A binder for this site has to deal with greasy and charged surfaces side by side. The target, a helix-turn-helix DNA binding domain protein, presents hydrophobic side chains along its helices, interspersed with acids, arginines and the polar backbone of a loop. Covering the hydrophobic parts risks burying a charge or a hydrogen-bonding group without a partner.

The target sequence: MLSTGATISRTVENLLAIMVSEDRDRLAGSTVRRVYSEKLKALATHLGVSEAYLPRKIQAGTWDAKELDQLAEFFEMWPGDFVPGPGDAETETEKA

The starting antibody Fv: VH: EVQLLESGGGLVQPGGSLRLSCAASGFTSVSPADSWVRQAPGKGLEWVSAISYRGDKTYYADSVKGRFTISRDNSKNTLYLQMNSLRDEDTAVYYCAKTILLFGFILRVDWGQGTLVTVSS VL: DIQMTQSPSSLSASVGDRVTITCQASQDIGENLNWYQQRPGKAPKLLIFEVDNLQTGVPSRFSGSGSGTDFTFTISSLQPEDIATYYCQQDYSYPRTFGQGTKLEIK

The two are predicted to dock like this:
């Protein structure tokens, strides 16, 4: 079982991969490498960190509540979606 | 460690229907783009269909458009291909292919072992 | 639709030979070109993505080059286990099209 920070980081990596794939489909002609680099830059800017620091932050898994809100905003999701519990997000929402 | 298992192939008459499934296990990363690729006996690879992660974008080869429907269920990590109005030329081994983009720009494509669809009288 | 034309359709070579396969796209696809290997009776396997990026675990004797419409796949020193059919594939746009394949045999 991953720590909460590692789980958030894994979700970020997965969402980046989805976003890159969707943007490539929309922007025919761009390579995966180019689109991936652009998305990393955009995320770093959104979080207010350098592009060089972002990979280390993801690897370290040190996320605070403000950063969770920023991730949710960037990926157009709810902060709770980054911290999956024992069930999926739909199940967690119903259990309140 | 990842395994992809296609199922649902078989023998069917022209005009018939089949539903293919591709179940994934052992995945630790999401598959943002999934596709079906087929190969007629003794022939080359033919791309058939693809679907976005959210399932809201679907794409088809002209040869199957209007007859085949791709879908996915992310909660079951399963990809589907509904094949209707089957024709002799649809006879092929059908592979599912799942594209994985790992952190650090490492692209991987995982393939199932294929399921045979035979369309004949 | 973008047509991908491979040359040659089949090839016989000896162990240790340099093998070259070419792929031509019907329009400029930039660097959106992948190479697949399919051994007899097996599913395809991605070898090279985006022209010249080797997949993890692929031996360094495999390489790719090109851009735009003309692409080359090279095996620097053919090994017995390289017997397969090789396909190029564009992923510039949908539909994602494959070349017709190049069957490689050992003489």
């Amino acid at each position: 079982m991953l720590s909460t920070g590692a789980t958030i980081s894994r979700t970020v990596e997965n969402l980046l991969a989805i976003m890159v794939s969707e943007d490539r489909d929309r922007l025919a002609g761009s390579t995966v490498r180019r689109v991936y680099s652009e998305k990393l830059k955009a995320l770093a800017t959104h979080l207010g960190v350098s592009e060089a620091y972002l990979p280390r932050k993801i690897q370290a898994g040190t996320w605070d509540a403000k950063e969770l809100d920023q991730l949710a905003e960037f990926f157009e999701m709810w902060p709770g979606d980054f911290v999956p519990g024992p069930g999926d997000a739909e199940t967690e929402t119903e259990k309140a | 460690e990842v395994q992809l298992l296609e199922s649902g192939g078989g023998l069917v008459q022209p005009g018939g229907s089949l539903r293919l499934s591709c179940a994934a296990s052992g995945f630790t990363s999401v598959s943002p783009a999934d596709s079906w690729v087929r190969q007629a006996p003794g022939k080359g690879l033919e791309w058939v269909s693809a679907i976005s992660y959210r399932g809201d974008k679907t794409y088809y080869a002209d040869s199957v458009k209007g007859r085949f429907t791709i879908s996915r269920d992310n909660s079951k990590n399963t990809l589907y291909l509904q094949m209707n109005s089957l024709r002799d030329e649809d006879t092929a081994v059908y592979y599912c292919a799942k594209t994985i983009l790992l952190f650090g720009f490492i692209l991987r494509v995982d393939w199932g072992q294929g399921t045979l669809v035979t369309v004949s009288s | 639709d973008i047509q991908m034309t491979q040359s040659p359709s089949s090839l016989s070579a000896s162990v240790g030979d340099r093998v070259t396969i070419t792929c031509q796209a019907s329009q400029d696809i930039g660097e959106n070109l992948n190479w697949y290997q399919q051994r007899p009776g097996k599913a395809p396997k991605l070898l090279i993505f985006e022209v010249d990026n080797l997949q993890t675990g692929v031996p360094s004797r495999f390489s790719g080059s090109g851009s735009g419409t003309d692409f080359t796949f090279t095996i620097s020193s053919l090994q017995p286990e390289d017997i397969a059919t090789y396909y190029c594939q564009q992923d510039y746009s949908y539909p994602r099209t494959f070349g017709q394949g190049t069957k490689l045999e050992i003489k």

Residues are numbered sequentially along each chain, not by an antibody scheme. Every structure and effect described here was computed, and none was measured. Each mutant was built on the reference, meaning the best design up to that point, and compared with it.

## Mutant 1: three loops at once

Heavy-chain A33S/R54Y with light-chain E50V scored far below the reference. Heavy-chain R54 had formed a salt bridge with target E22, light-chain E50 had hydrogen-bonded to the backbone of target V32 and R33, and heavy-chain A33 had only grazed target S21. Tyrosine lacks arginine's charge and valine's side chain cannot hydrogen-bond, but no reliable pose emerged to show what mattered.

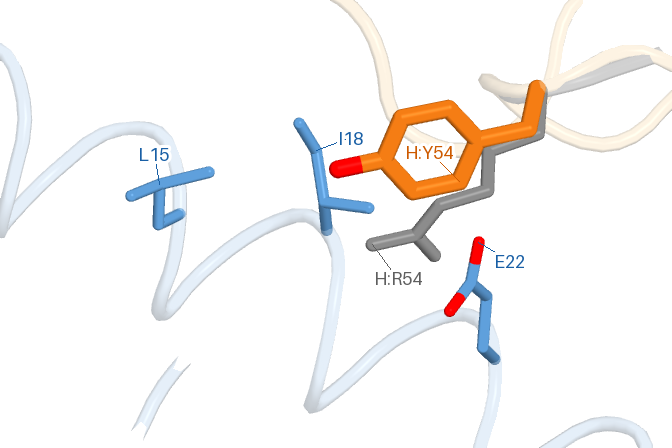
Heavy-chain R54Y overlaid on the earlier pose near target L15, I18 and E22, with the old side chain gray, the new one orange and target residues blue. Dashes in these pictures mark polar contacts in a single prediction; a bond that most other predictions lack is treated as absent in the text.

## Mutant 2: histidine and tryptophan

Heavy-chain R54H with light-chain N32W was predicted to bind far worse. Light-chain N32 had hydrogen-bonded to target R24 and the backbone of G29. Tryptophan may be too bulky there, and a mostly neutral histidine is a poor stand-in for arginine opposite target E22. The complex could not be modelled confidently, so both ideas are inferences.

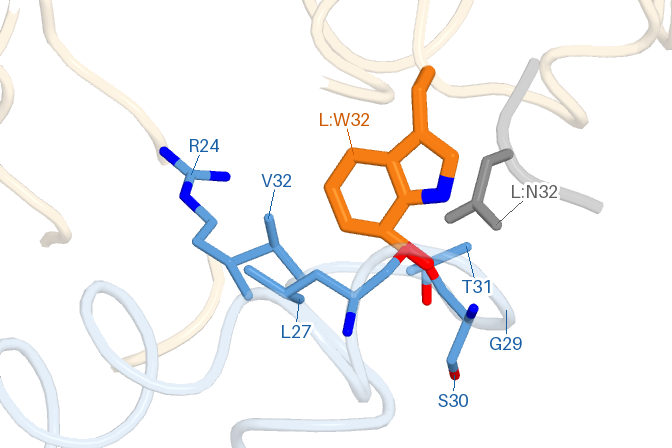
Light-chain N32W beside target R24 and the loop around G29.

## Mutant 3: polar residues in CDR-H1 and CDR-H2

Heavy-chain S29N/Y53D/Y59H was strongly disfavored by the calculation and gave no trustworthy pose. S29 and Y59 had made only glancing contact with target N14 and D25, whereas Y53 had rested on target I18. An aspartate against that hydrophobic side chain is a plausible culprit, though it was not tested alone.

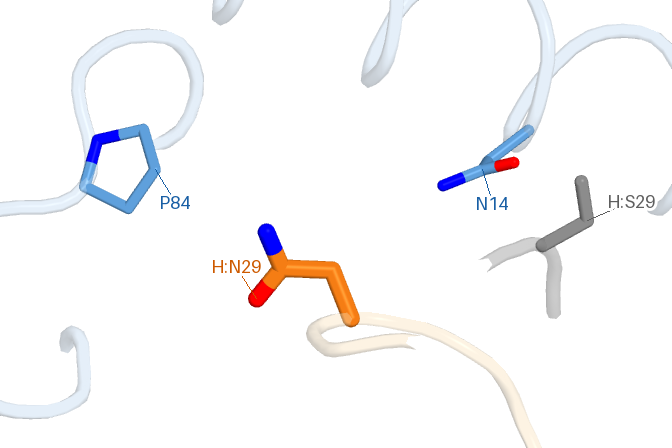
Heavy-chain S29N overlaid on the earlier pose near target N14 and P84.

## Mutant 4: tyrosines for acids

Light-chain E50Y/D91Y was predicted to be severely damaging. D91 in CDR-L3 had made a salt bridge with target R24, while E50 in CDR-L2 had engaged the backbone of target V32 and R33. The mutant's placement was uncertain, but exchanging compact acids for neutral rings probably disrupted these pairings.

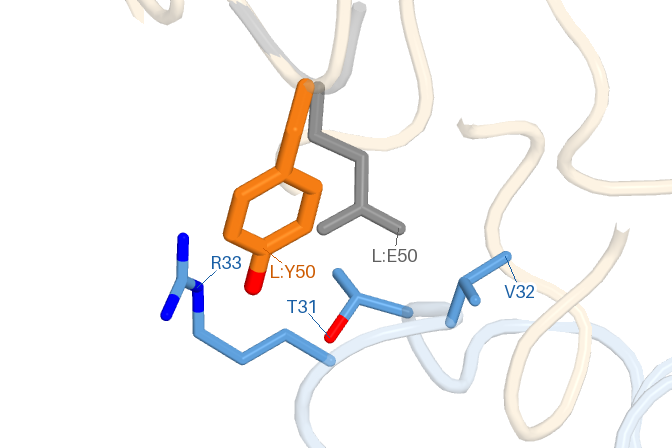
Light-chain E50Y overlaid on the earlier pose beside target T31, V32 and R33.

## Mutant 5: an isomer and a hydroxyl

Heavy-chain L102I with light-chain Y94F scored level with the reference, which was retained. Heavy-chain position 102 gave up a faint contact with target Y36. Light-chain F94 still lay against target D25 but lacked the tyrosine's hydrogen bond, suggesting that this bond was dispensable. Light-chain N32 also traded its hydrogen bonds for one to the backbone of target S30.

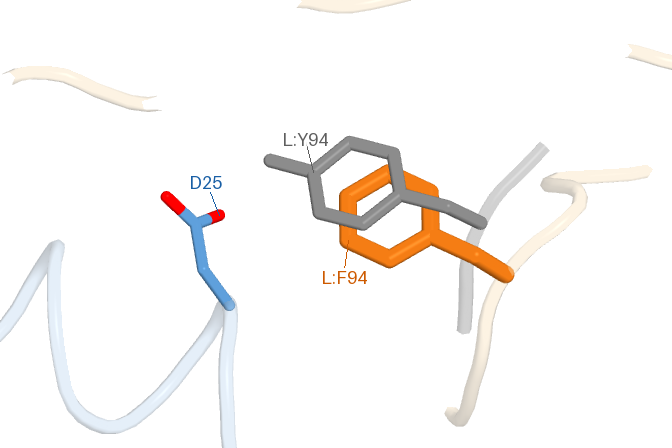
Light-chain Y94F next to target D25.

## Mutant 6: branched side chains

Heavy-chain P32I with light-chain E50V/Y94V scored far below the reference. Heavy-chain P32 had nestled against target A17, I18 and S21, and the light-chain residues had both supplied hydrogen bonds. Without a dependable pose the effects could not be separated, although E50V had also appeared in mutant 1.

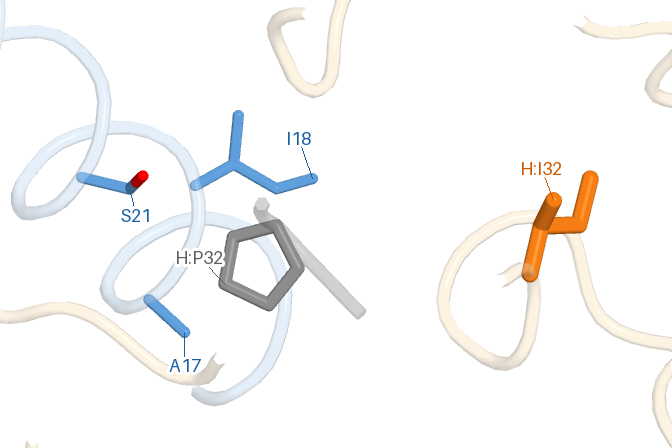
Heavy-chain P32I overlaid on the earlier pose against target A17, I18 and S21.

## Mutant 7: a lysine in CDR-H1

Heavy-chain A33K was predicted to bind better and became the reference. Where alanine had scarcely reached target S21, lysine hydrogen-bonded to it and formed a salt bridge with target D25. Heavy-chain Y59 gained a hydrogen bond to D25 too. The likely explanation is that a long, positively charged side chain could reach an acid that alanine left unused.

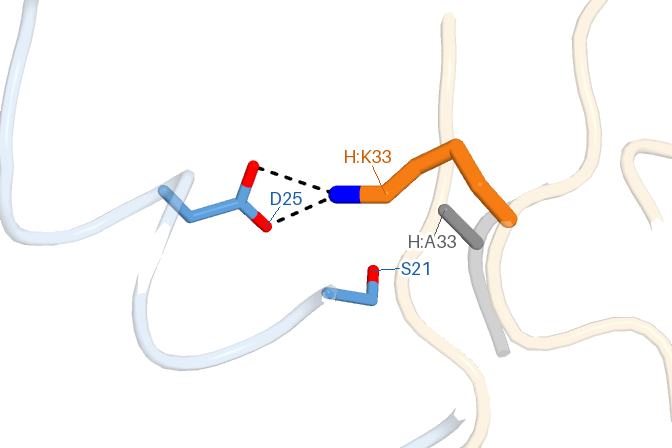
Heavy-chain A33K with target S21 and D25.

## Mutant 8: a ring in CDR-L1

On its own, light-chain N32F was predicted to bind far worse, with no credible pose. Phenylalanine cannot reproduce the asparagine's hydrogen bonds to target R24 and the G29 backbone. Together with the tryptophan of mutant 2, this suggested that a large ring does not fit against the target's polar loop.

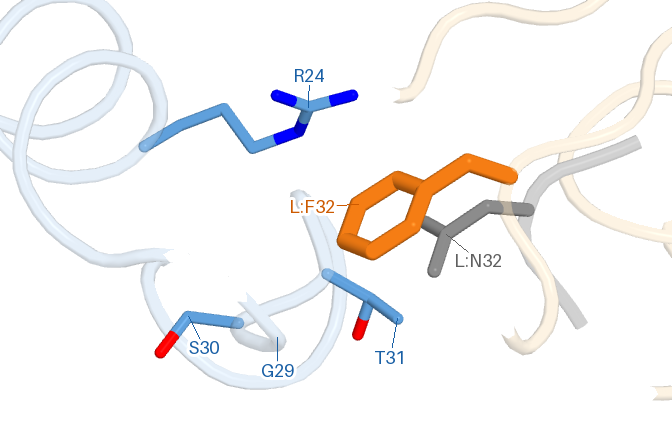
Light-chain N32F near target R24, G29, S30 and T31.

## Mutant 9: phenylalanine and threonine

Heavy-chain S29F/L102T was favored by the calculation, and both substitutions were carried forward. S29 had just brushed target N14, but F29 settled against target R10 and E13, whose side-chain carbons can support a ring. T102 remained marginal, near target E13 and Y36, while heavy-chain F103 took over from F105 in packing against Y36. The new F29 contact is an appealing explanation, but the pair was only tested together.

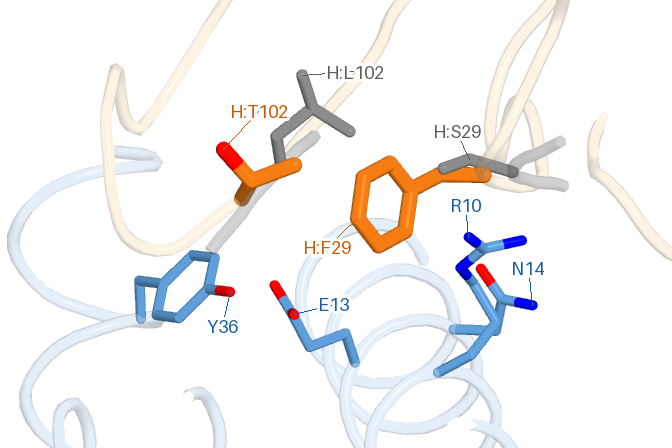
Heavy-chain S29F/L102T with target R10, E13, N14 and Y36.

## Mutant 10: isoleucine and glutamine

Heavy-chain Y53I with light-chain D91Q was predicted to be highly damaging. Heavy-chain I53 still covered target I18. Light-chain Q91 kept its backbone hydrogen bond to target R24 but lost the salt bridge. The missing charge would fit mutant 4 as well, though the smaller side chain at heavy-chain position 53 may have contributed.

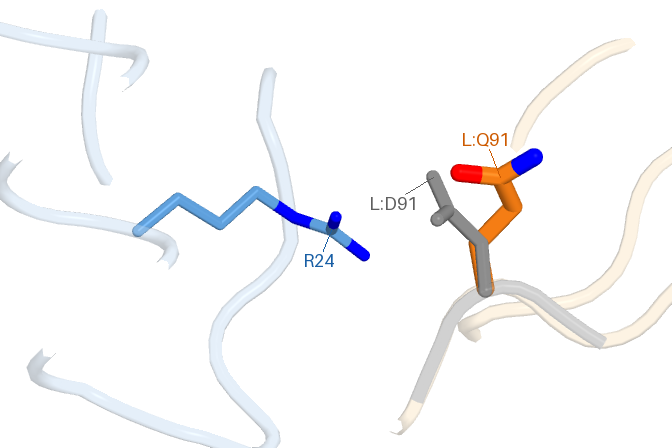
Light-chain D91Q facing target R24.

## Mutant 11: moving a proline

Heavy-chain F29L/P32I with light-chain E50P scored far below the reference. The heavy-chain replacements kept their partners, target R10 and E13 for L29 and target A17 and S21 for I32. Light-chain P50, however, hardly reached target R33, whereas the glutamate had packed along target T31 to R33, hydrogen-bonded to the backbone and formed a salt bridge with R33. That loss was the most conspicuous change and the likeliest cause.

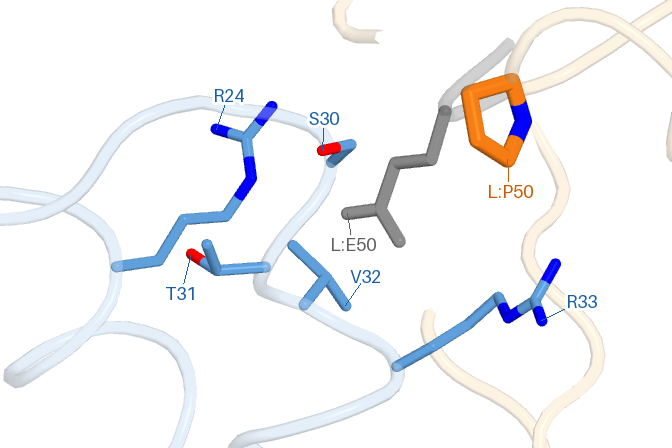
Light-chain E50P near target R24 and the stretch from S30 to R33.

## Mutant 12: leucines in CDR-H3

Heavy-chain T99L/F103L/I106L was predicted to be advantageous and became the reference. L103 no longer reached target L16 or P55, but kept its packing with E13, Y36, L40 and I58 and added a backbone hydrogen bond to E13. L106 spread across target V32, R33 and Y36, where isoleucine had met only R33. Position 99 had no consistent target contact before or after.

Light-chain D52 also gained a salt bridge with target R33, and light-chain N32 switched to the target S30 backbone. The leucines may have let CDR-H3 fit the hydrophobic patch more closely, but none can be credited individually.

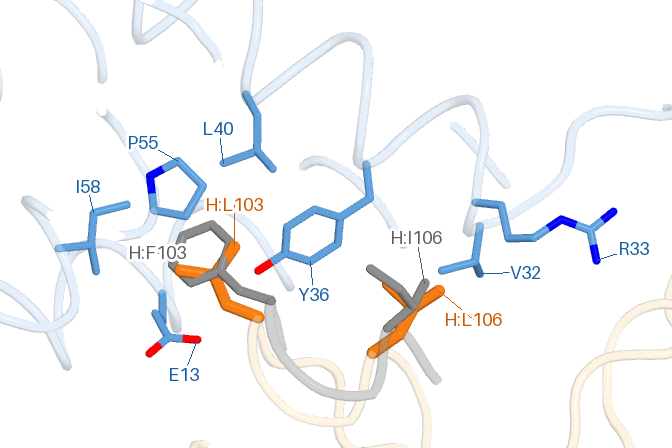
Heavy-chain F103L/I106L among target E13, V32, R33, Y36, L40, P55 and I58.

## Mutant 13: two heavy-chain aromatics

Heavy-chain F27Y/Y53K was predicted to bind worse. F27 had skimmed target E92, T93 and E94, and Y27 skimmed only T93. K53 still leaned on target I18, while heavy-chain L103 lost its backbone hydrogen bond to target Y36. A flexible lysine may cover I18 less well than a ring, but the contacts gave no clear explanation.

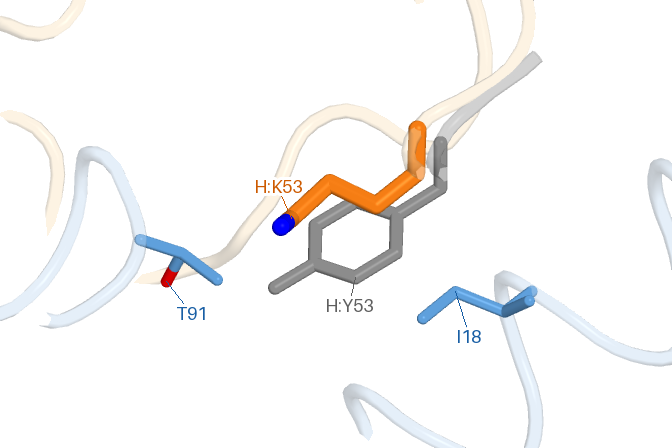
Heavy-chain Y53K with target I18 and T91.

## Mutant 14: serines and a leucine

Heavy-chain K33S/Y53S/R54L was heavily disfavored by the calculation. The salt bridges from K33 to target D25 and from R54 to target E22 both vanished, and the pose shifted. S53 hydrogen-bonded to target S21 and L54 moved onto I18, but heavy-chain V30 and P32 left I18. The new contacts apparently could not make up for the lost charge pairing and packing.

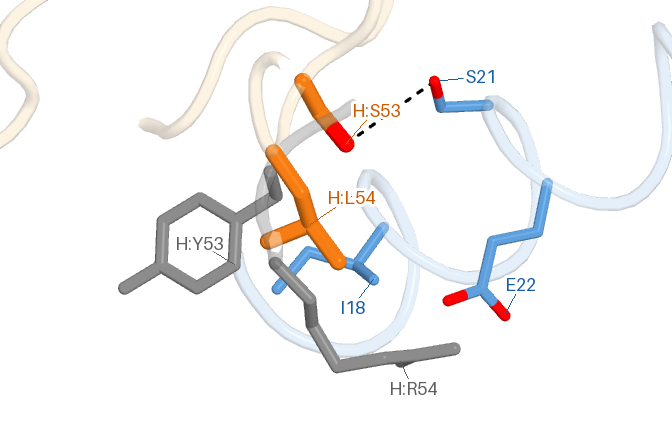
Heavy-chain Y53S/R54L near target I18, S21 and E22.

## Mutant 15: a histidine in CDR-L3

Light-chain Y94H was predicted to be tolerated, with no real gain, and was not adopted. Histidine kept the hydrogen bond to target D25 but lost the packing, while heavy-chain Y59 picked up both kinds of contact with D25. As with mutant 5, this position seemed to accept a different aromatic ring.

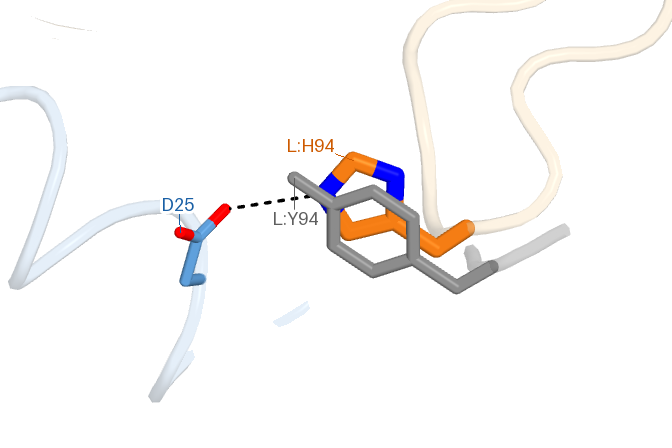
Light-chain Y94H next to target D25.

## Mutant 16: isoleucines in CDR-H3

Heavy-chain L101I/L107I scored about the same as the reference, which stayed in place. Position 101 kept target A17 and exchanged V20 for V32 and Y36, and position 107 stayed on V32. Heavy-chain L103 lost packing with target E13 and Y36, and light-chain D52 lost its salt bridge. The hydrophobic contacts seem to have been redistributed at little net cost.

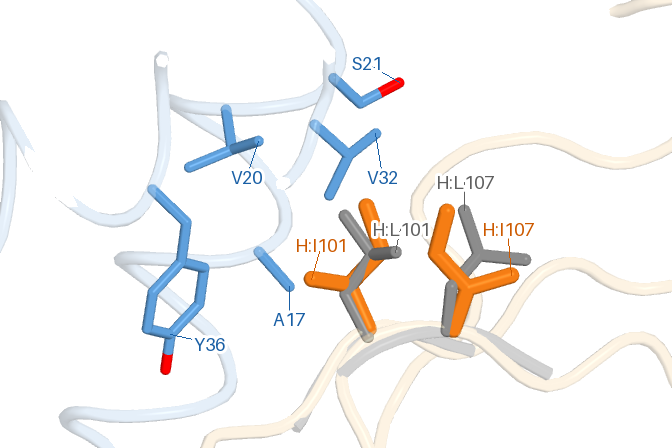
Heavy-chain L101I/L107I with target A17, V20, S21, V32 and Y36.

## Mutant 17: a histidine in CDR-L2

Light-chain E50H was predicted to bind far worse. Histidine still packed against target T31 and V32 and found a hydrogen bond to R24, but the backbone hydrogen bonds and the R33 salt bridge were gone. Light-chain E31 lost its own bridge to R33 as well. This single substitution suggested that the carboxylate organizes the site, consistent with the mutants carrying valine, tyrosine or proline there.

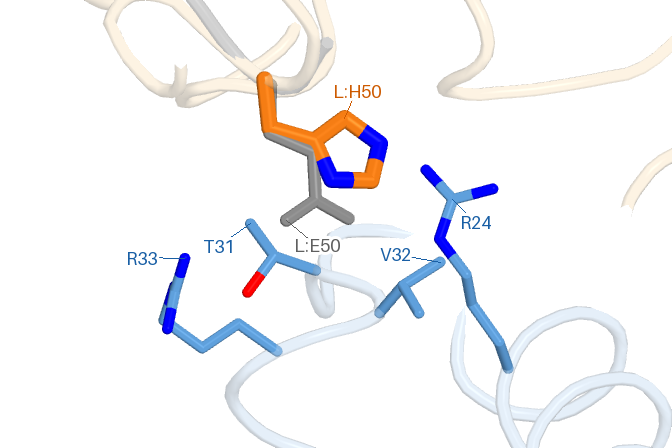
Light-chain E50H with target R24, T31, V32 and R33.

## What this target wants

The best design was mutant 12, carrying heavy-chain S29F/A33K/T99L/L102T/F103L/I106L and an unchanged light chain. It was predicted to bind far better than the start, with a confidently modelled interface.

Its sequence: VH: EVQLLESGGGLVQPGGSLRLSCAASGFTFVSPKDSWVRQAPGKGLEWVSAISYRGDKTYYADSVKGRFTISRDNSKNTLYLQMNSLRDEDTAVYYCAKLILTLGFLLRVDWGQGTLVTVSS VL: DIQMTQSPSSLSASVGDRVTITCQASQDIGENLNWYQQRPGKAPKLLIFEVDNLQTGVPSRFSGSGSGTDFTFTISSLQPEDIATYYCQQDYSYPRTFGQGTKLEIK

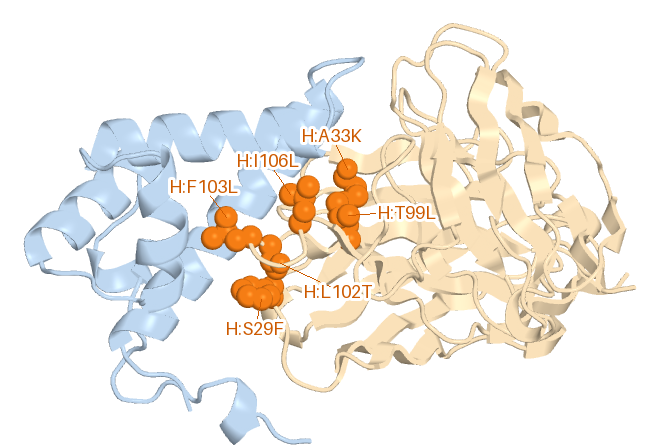
The final complex, with the target pale blue, the binder pale orange and side chains that differ from the start as orange spheres.

The predictions favor hydrophobic heavy-chain residues over the target's helices. In CDR-H3, leucines at 101, 103, 106 and 107 covered target A17, V20, V32, Y36, L40 and I58, with isoleucine tolerated at 101 and 107. Heavy-chain V30, P32 and Y53 surrounded target I18, and F29 lay on target R10 and E13.

Around that packing, they favor complementary charges: heavy-chain K33 for target D25, heavy-chain R54 for target E22, light-chain D91 for target R24, and light-chain E50 for target R33 and the adjoining backbone, supported by light-chain E31 and D52. The evidence is most direct for K33 and E50, which were each tested by single substitutions. Light-chain position 32 appears to need a small polar side chain, while light-chain 94 accepted tyrosine, phenylalanine or histidine.

The calculations argue against replacing light-chain E50 or putting a large ring at light-chain 32. Every mutant that neutralized heavy-chain R54 or light-chain D91, or replaced heavy-chain P32 or Y53, also scored below its reference, though always alongside other substitutions.